Side-chain changes in a minibinder against a DUF4276 family protein

A tyrosine in the tail that follows the target's last helix marked one end of the site. From there, a largely hydrophobic helical face ran toward a tryptophan, bordered by charged residues. The target was a DUF4276 family protein from Pseudomonadota, possibly a single domain of it, and the binder was a helical miniprotein of 73 residues. All structures were computed, and every verdict on binding was a prediction from a modelled interface, not a measurement.

Target sequence: MVRLVCQELESWYIADLNALALAFPECKIDTPALRKRFAQPDSWKKPSAELERLIPAFQKRSGARLMADRLREEDSRSPSFRAFVNGVRRLAHELGYQAPA

Starting binder: QSEREFLREMLPAFAAALHKRLPGLPPDKIALAFFKAMIRYFPGVAGFSKMSESQRKEFLSRLPEIVEEIKNQ

In silico complex, binder last:
Amino acid sequence: MVRLVCQELESWYIADLNALALAFPECKIDTPALRKRFAQPDSWKKPSAELERLIPAFQKRSGARLMADRLREEDSRSPSFRAFVNGVRRLAHELGYQAPA
Amino acid sequence: QSEREFLREMLPAFAAALHKRLPGLPPDKIALAFFKAMIRYFPGVAGFSKMSESQRKEFLSRLPEIVEEIKNQ
């Protein structure tokens, strides 16, 4: 099995067009055409370049701040995003955090 | 393998710092907060396991500030 390594965090952004549309409401982002184009978001070599073409206002740092609050596992088409979130969740559960006694 | 080692280094420290400021968060909320913090503070890193040792130390040294910002959101 070959699992594509995520080259840029922007793969996770093109994987979640609902979140992108909420972050950049002036742009027409969440469309069936783009969902098809980004069906395999982890395979893109330069998703940041494609995002900058689609969303002229996108910048790496400010875009990350906007997307950090909006990305959702249930909306994502990225296997690498889901794997990372699941890994973090599993470890958090193994640590067993709960209210102090 | 390196992603797993990364998480076992970073997440317990983050979770302890977060718990100290916001006790009682369930594991799913802790995981979400960690994920958001990683994206927000290290947006240029392709794969968090590729953070340099100095970037990892920076994140750990800034944990009190980072979790305080989370608390205030």

The binder met the target with its first two helices and neighbouring loops. Each round altered the working design, the best found up to that point, and was judged against it.

Round 1 combined L11A and P27D. Binder L11, in the first helix, lay against target V88, L91, A92 and L95, while P27, in the second, touched A92 and H93. According to the structural model, the pair greatly decreased binding. No reliable complex emerged. Trimming a leucine and placing a charge near the same hydrophobic face could each have been responsible.

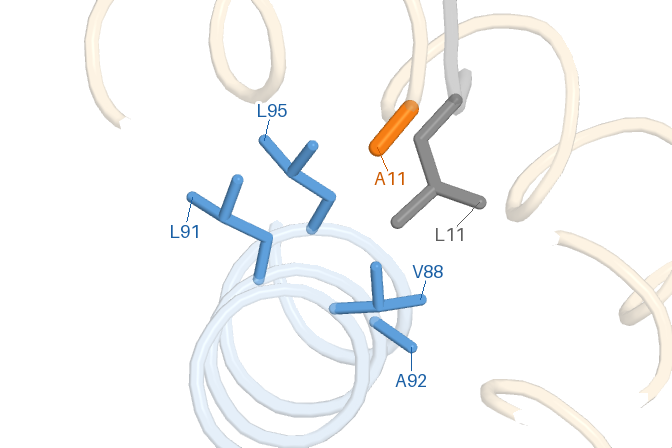
L11A is shown with target V88, L91, A92 and L95, with the old side chain gray, the new one orange and target residues blue. In every panel, a dashed line is a polar contact in that particular model; a bond that most other predictions lack is treated as absent in the text.

Round 2 introduced K36V and A46S. Binder K36, in the second helix, touched target A68 and formed a salt bridge with D69, and the loop residue A46 rested on target Q7. Together they made for a much worse predicted binder. The model could not place it with confidence. Valine cannot form that salt bridge and suits helices less well, although the serine may also have contributed.

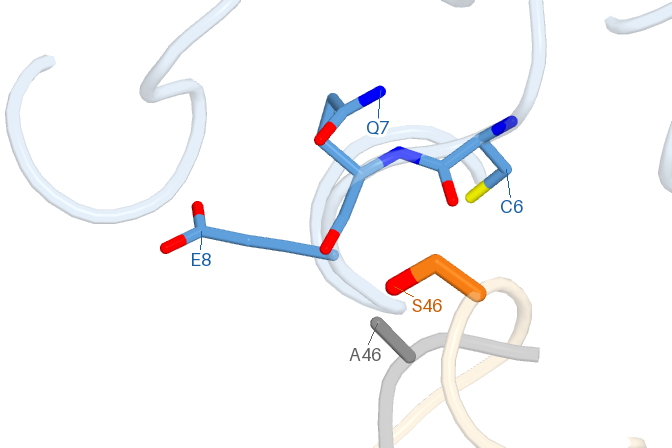
A46S, overlaid on the earlier design's pose, is shown with target C6, Q7 and E8.

Round 3 paired L11V with K57Q. Binder L11 spanned target V88, L91, A92 and L95, whereas K57, in the third helix, had no lasting contact. The pair appeared beneficial to predicted binding and entered the working design. V11 retained V88 and L91. The binder's A16 gained a backbone hydrogen bond to target Y97, P27 reached R89 and I30 reached A92, while the D28 hydrogen bond to H93 and the A46 contact with Q7 disappeared. A shorter but still hydrophobic side chain may have let the helices settle differently, though its effect was not separated from that of K57Q.

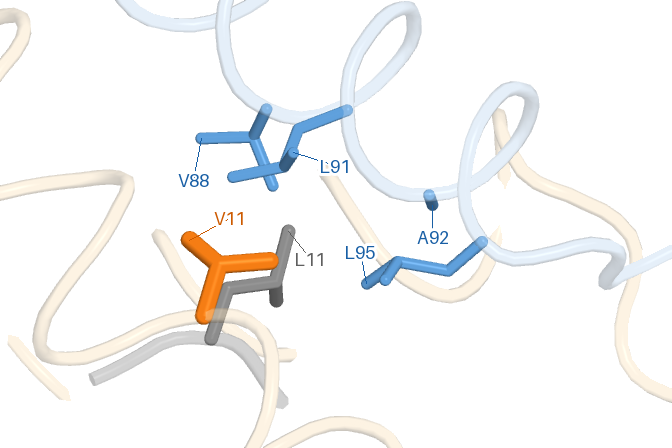
L11V is shown with target V88, L91, A92 and L95.

In round 4 the binder was changed by A15K and G44N. Its A15, in the first helix, sat against target Y97, and the loop residue G44 made no persistent contact. What followed was a large predicted impairment. K15 touched L95 and Y97 and hydrogen-bonded to the L95 backbone, while N44 grazed C6. Binder A16 and H19 lost their hold on Y97, and E3 left F84, suggesting that the lysine crowded the first helix.

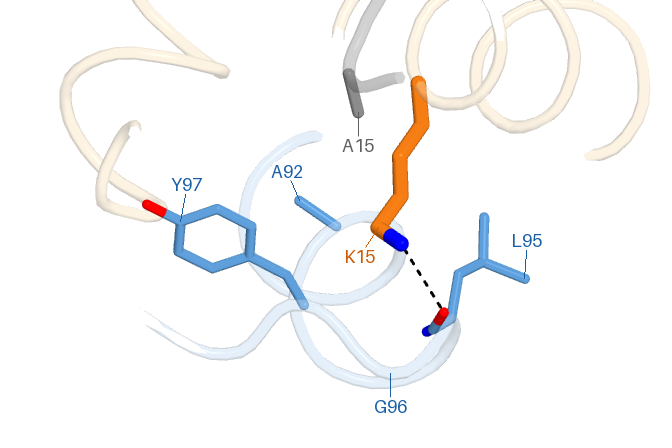
A15K is shown with target A92, L95, G96 and Y97.

Round 5 tested A15K with R4Y, replacing the alanine beside target Y97 and a first-helix arginine with no regular partner. This variant was expected to bind far worse. No dependable arrangement was found, which was consistent with crowding at binder position 15 but left the role of the new tyrosine open.

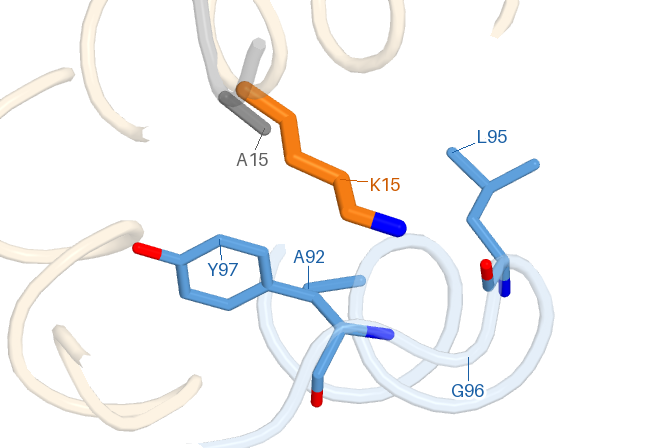
A15K is shown beside target A92, L95, G96 and Y97.

Round 6 joined A15K, again at the contact with target Y97, to Y41N, at a second-helix position with no stable contact. The prediction classed the pair as affinity-reducing. K15 lay on A92 and L95, N41 brushed R61, and binder R40 gained A68. Binder A15 had touched Y97, but the lysine did not, and A16, H19 and I30 lost it too. Three setbacks with different partners implicated the lysine, probably because its length disturbed the fit around the target tyrosine.

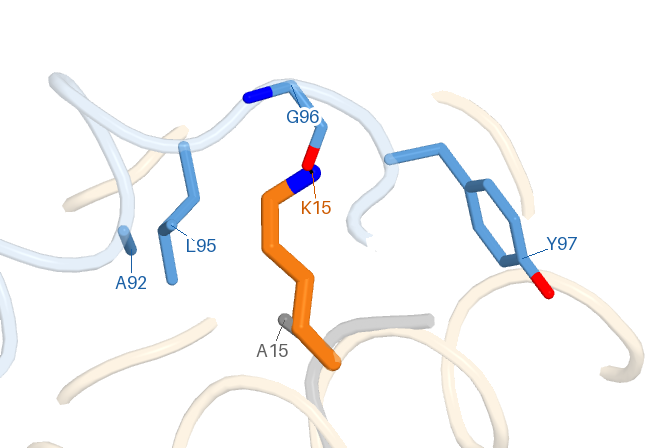
A15K is shown among target A92, L95, G96 and Y97.

Round 7 combined R4Y and L7A in the first helix. Binder R4 had no settled contact, while L7 covered target F84, G87 and V88. In the structural model, the changes decreased binding. Y4 reached G87, but A7 only skimmed V88 and L91. A close approach between like charges, binder R40 and target R65, also vanished. Neither the new contact nor that relief seemed to repay the lost leucine packing.

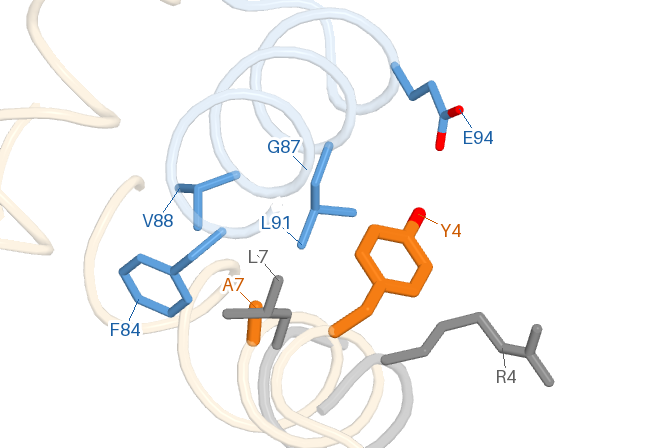
L7A and R4Y are shown with target F84, G87, V88, L91 and E94.

Round 8 paired R4Y with I70T in the third helix. Neither binder residue had touched the target consistently. The changes made for a far worse binder in the prediction. The replacements likewise found no partner, and binder E3 lost target F84. The contacts did not explain so large a decline, though threonine might have weakened the binder's own fold.

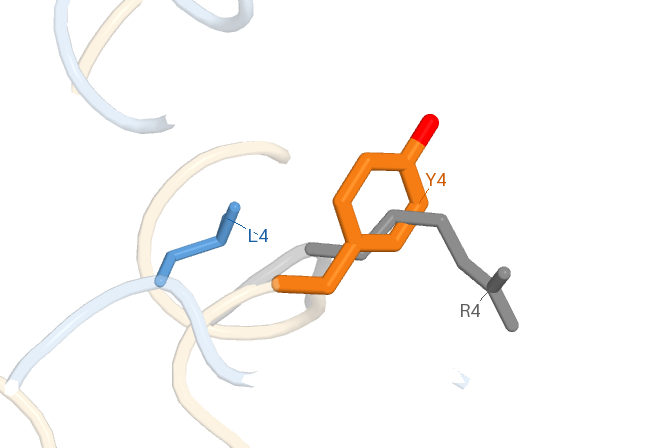
R4Y is shown with target L4.

Round 9 introduced P12K and S54A. Binder P12, in the first helix, rested on target L95, and S54, in the third, had no sustained contact. The pair appeared strongly detrimental to modelled binding. K12 still touched L95, but the binder shifted, E3 lost F84, and L7 lost F84 and G87. The proline may have shaped the helix in a way that kept these residues seated.

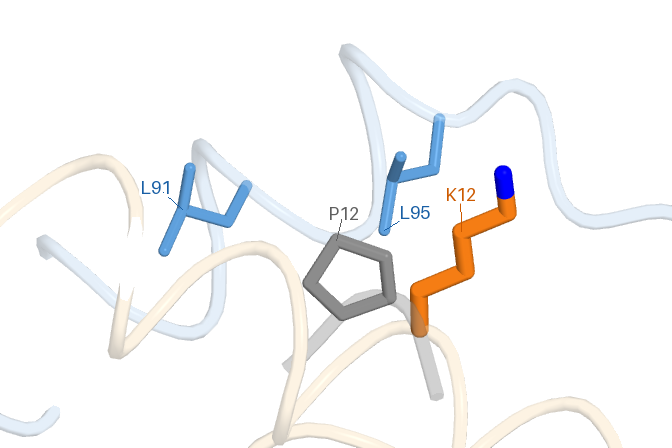
P12K is shown with target L91 and L95.

In round 10 the changes were R8L and G24W. Binder R8, in the first helix, by then only grazed target L91 and E94, and the loop residue G24 skimmed Q98, A99 and P100. A severe impairment was predicted. L8 settled on L91 and binder D28 gained packing against R89, but W24 made only glancing contact with A99 and P100. Binder E3 lost F84, and L7 lost F84 and V88. The added hydrophobic bulk seemed to displace existing packing.

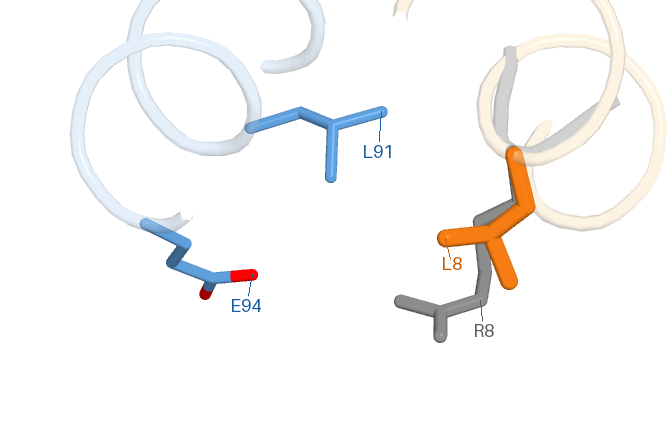
R8L is shown with target L91 and E94.

Round 11 made A31Y and F35Y in the second helix. Binder A31 faced target V88 and R89, and F35 nestled among W12, L71, F81 and F84. This variant was predicted to bind much worse. It had no credible docked position. A ring probably could not fit where alanine had sat, and a hydroxyl may have been poorly accommodated in the nonpolar pocket.

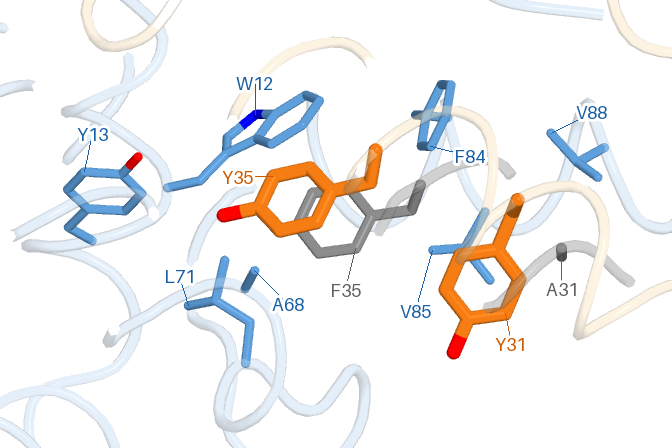
F35Y and A31Y are shown with target W12, Y13, A68, L71, F84, V85 and V88.

Round 12 combined A15V and P43L. Binder A15 touched target Y97, and the loop residue P43 touched R61. The computed verdict was strongly affinity-reducing. No trustworthy complex was obtained. Valine may have been too wide beside Y97, or leucine may have loosened a loop that proline had restrained.

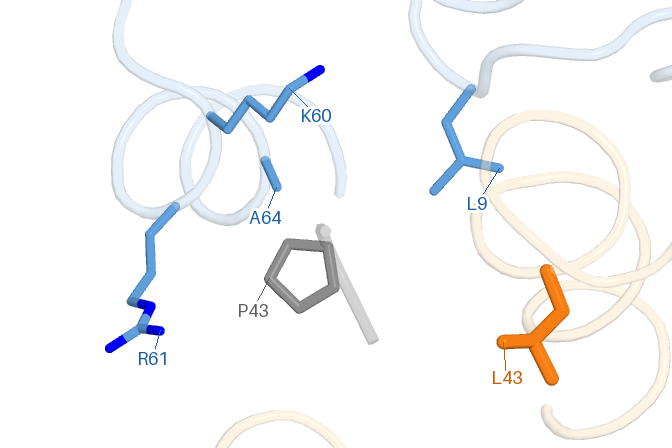
P43L, overlaid on the earlier design's pose, is shown with target L9, K60, R61 and A64.

Round 13 introduced E3D and L7F in the first helix. Both original binder residues touched target F84, and L7 also covered G87 and V88. According to the model, binding decreased sharply. The binder moved, with D3 hydrogen-bonding to the backbone of target L4 and F7 lying on L4, G87, V88 and L91. Binder R4 reached target M1, among other gains, but A15 and P27 lost Y97. The larger ring may have drawn the helix away from its earlier seat.

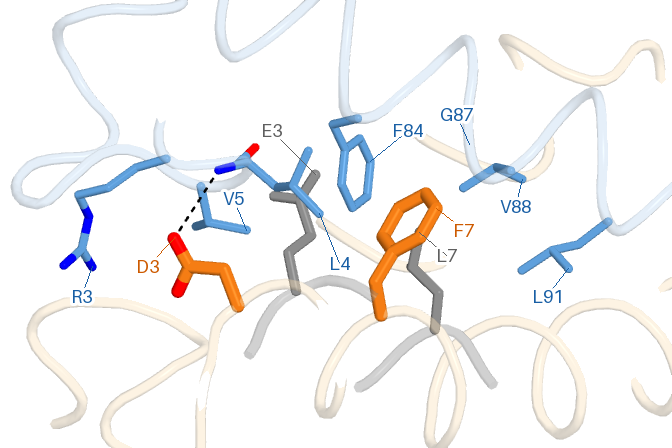
L7F and E3D are shown with target R3, L4, V5, F84, G87, V88 and L91.

Round 14 paired L7A with F35L. Binder L7 covered target F84, G87 and V88, and F35 contacted W12, L71, F81 and F84. The pair made for a worse predicted binder. A7 scarcely reached L91, and L35 kept the aromatic partners but lost L71. Binder E3 left F84, and the A16 hydrogen bond to Y97 disappeared. Both smaller side chains probably left hydrophobic surface underfilled.

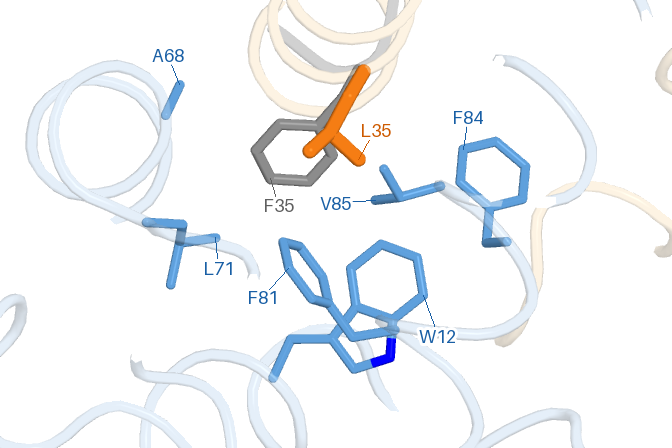
F35L is shown with target W12, A68, L71, F81, F84 and V85.

Round 15 combined L32D in the second helix with G44N in the following loop. Neither binder residue had a lasting target contact. The changes appeared beneficial to predicted binding and were carried into the working design. D32 found no steady partner and N44 only brushed K60, but binder F35 gained V85, and I39 gained W12 and Y13. The benefit was probably indirect, through better seating of the second helix, and could not be assigned to either change. The earlier decline with G44N now seemed more attributable to A15K.

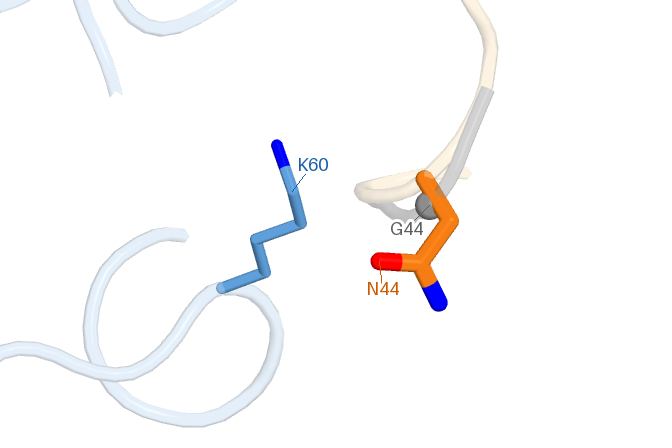
G44N is shown with target K60.

In round 16 the binder received R4Y and P12K. Its R4 had no regular partner, and P12 lay on target L95. A large impairment followed in the model. Y4 and binder L7 reached L91, K12 kept L95, and D28 regained its hydrogen bond to H93. However, L7 lost G87, P27 lost R89, and A16 no longer bonded to Y97. As in round 9, replacing the proline coincided with altered packing along the first helix, although R4Y had also accompanied only declines.

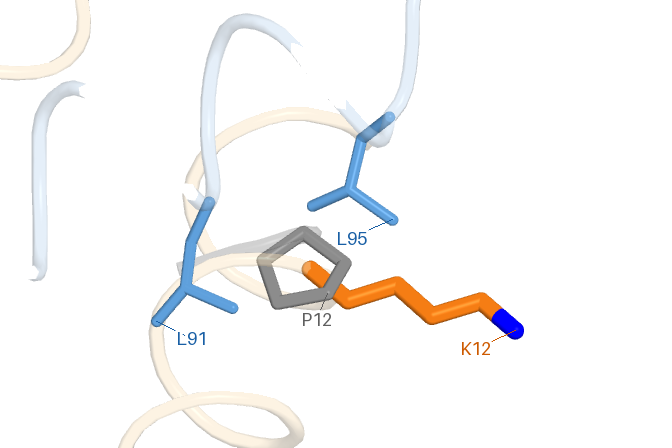
P12K is shown beside target L91 and L95.

Round 17 tested F35I and Y41N. Binder F35 now touched target L71, F81, F84 and V85, while Y41 had no persistent contact. The variant was expected to bind far more weakly. The model found no convincing placement. Branched isoleucine probably could not fill the pocket as a flat ring did, though Y41 may also have supported the binder's fold.

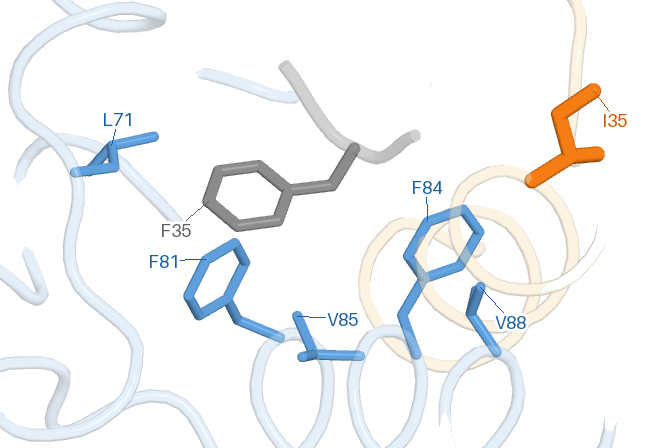
F35I, overlaid on the earlier design's pose, is shown with target L71, F81, F84, V85 and V88.

The best design overall came from round 15 and carried L11V, L32D, G44N and K57Q. It was predicted to bind far better than the starting design, with a confidently modelled interface.

Final binder: QSEREFLREMVPAFAAALHKRLPGLPPDKIADAFFKAMIRYFPNVAGFSKMSESQRQEFLSRLPEIVEEIKNQ

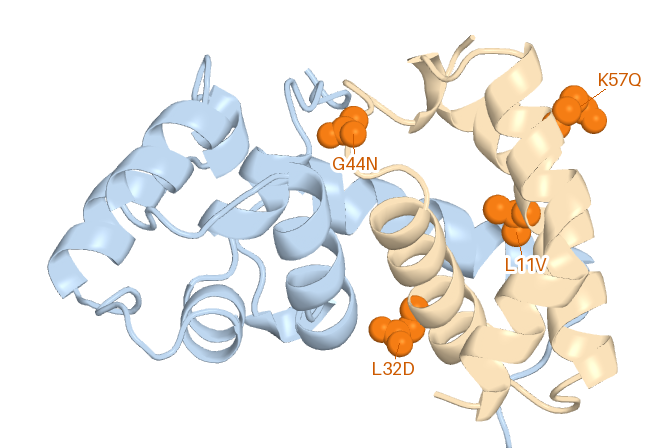
The final complex is shown with the target pale blue, the binder pale orange and side chains that differ from the start as orange spheres.

The predictions favored closely fitted hydrophobic side chains along the target's F84, V88 and L91, with leucine at binder position 7 and valine at 11, supported by F6 and F34. They favored phenylalanine at 35 in the pocket of target L71, F81, F84 and V85, with binder I39 and F48 covering W12. Around target L95 and Y97, the preferred arrangement had proline at 12 and alanine at 15, allowing backbone hydrogen bonds to Y97, with H19, P27 and I30 packed alongside. Binder A31 kept a small side chain against V88 and R89. At the margins, binder D28 paired with target R89, and R40 with D69.

Since changes always came in pairs, these preferences remained inferences. The predictions argued against enlarging binder positions 15 and 31, replacing F35 or the interface prolines, and making position 7 either much smaller or aromatic. They also discouraged tyrosine at position 4, and any new peripheral contact gained at the expense of packing on target F84 or Y97.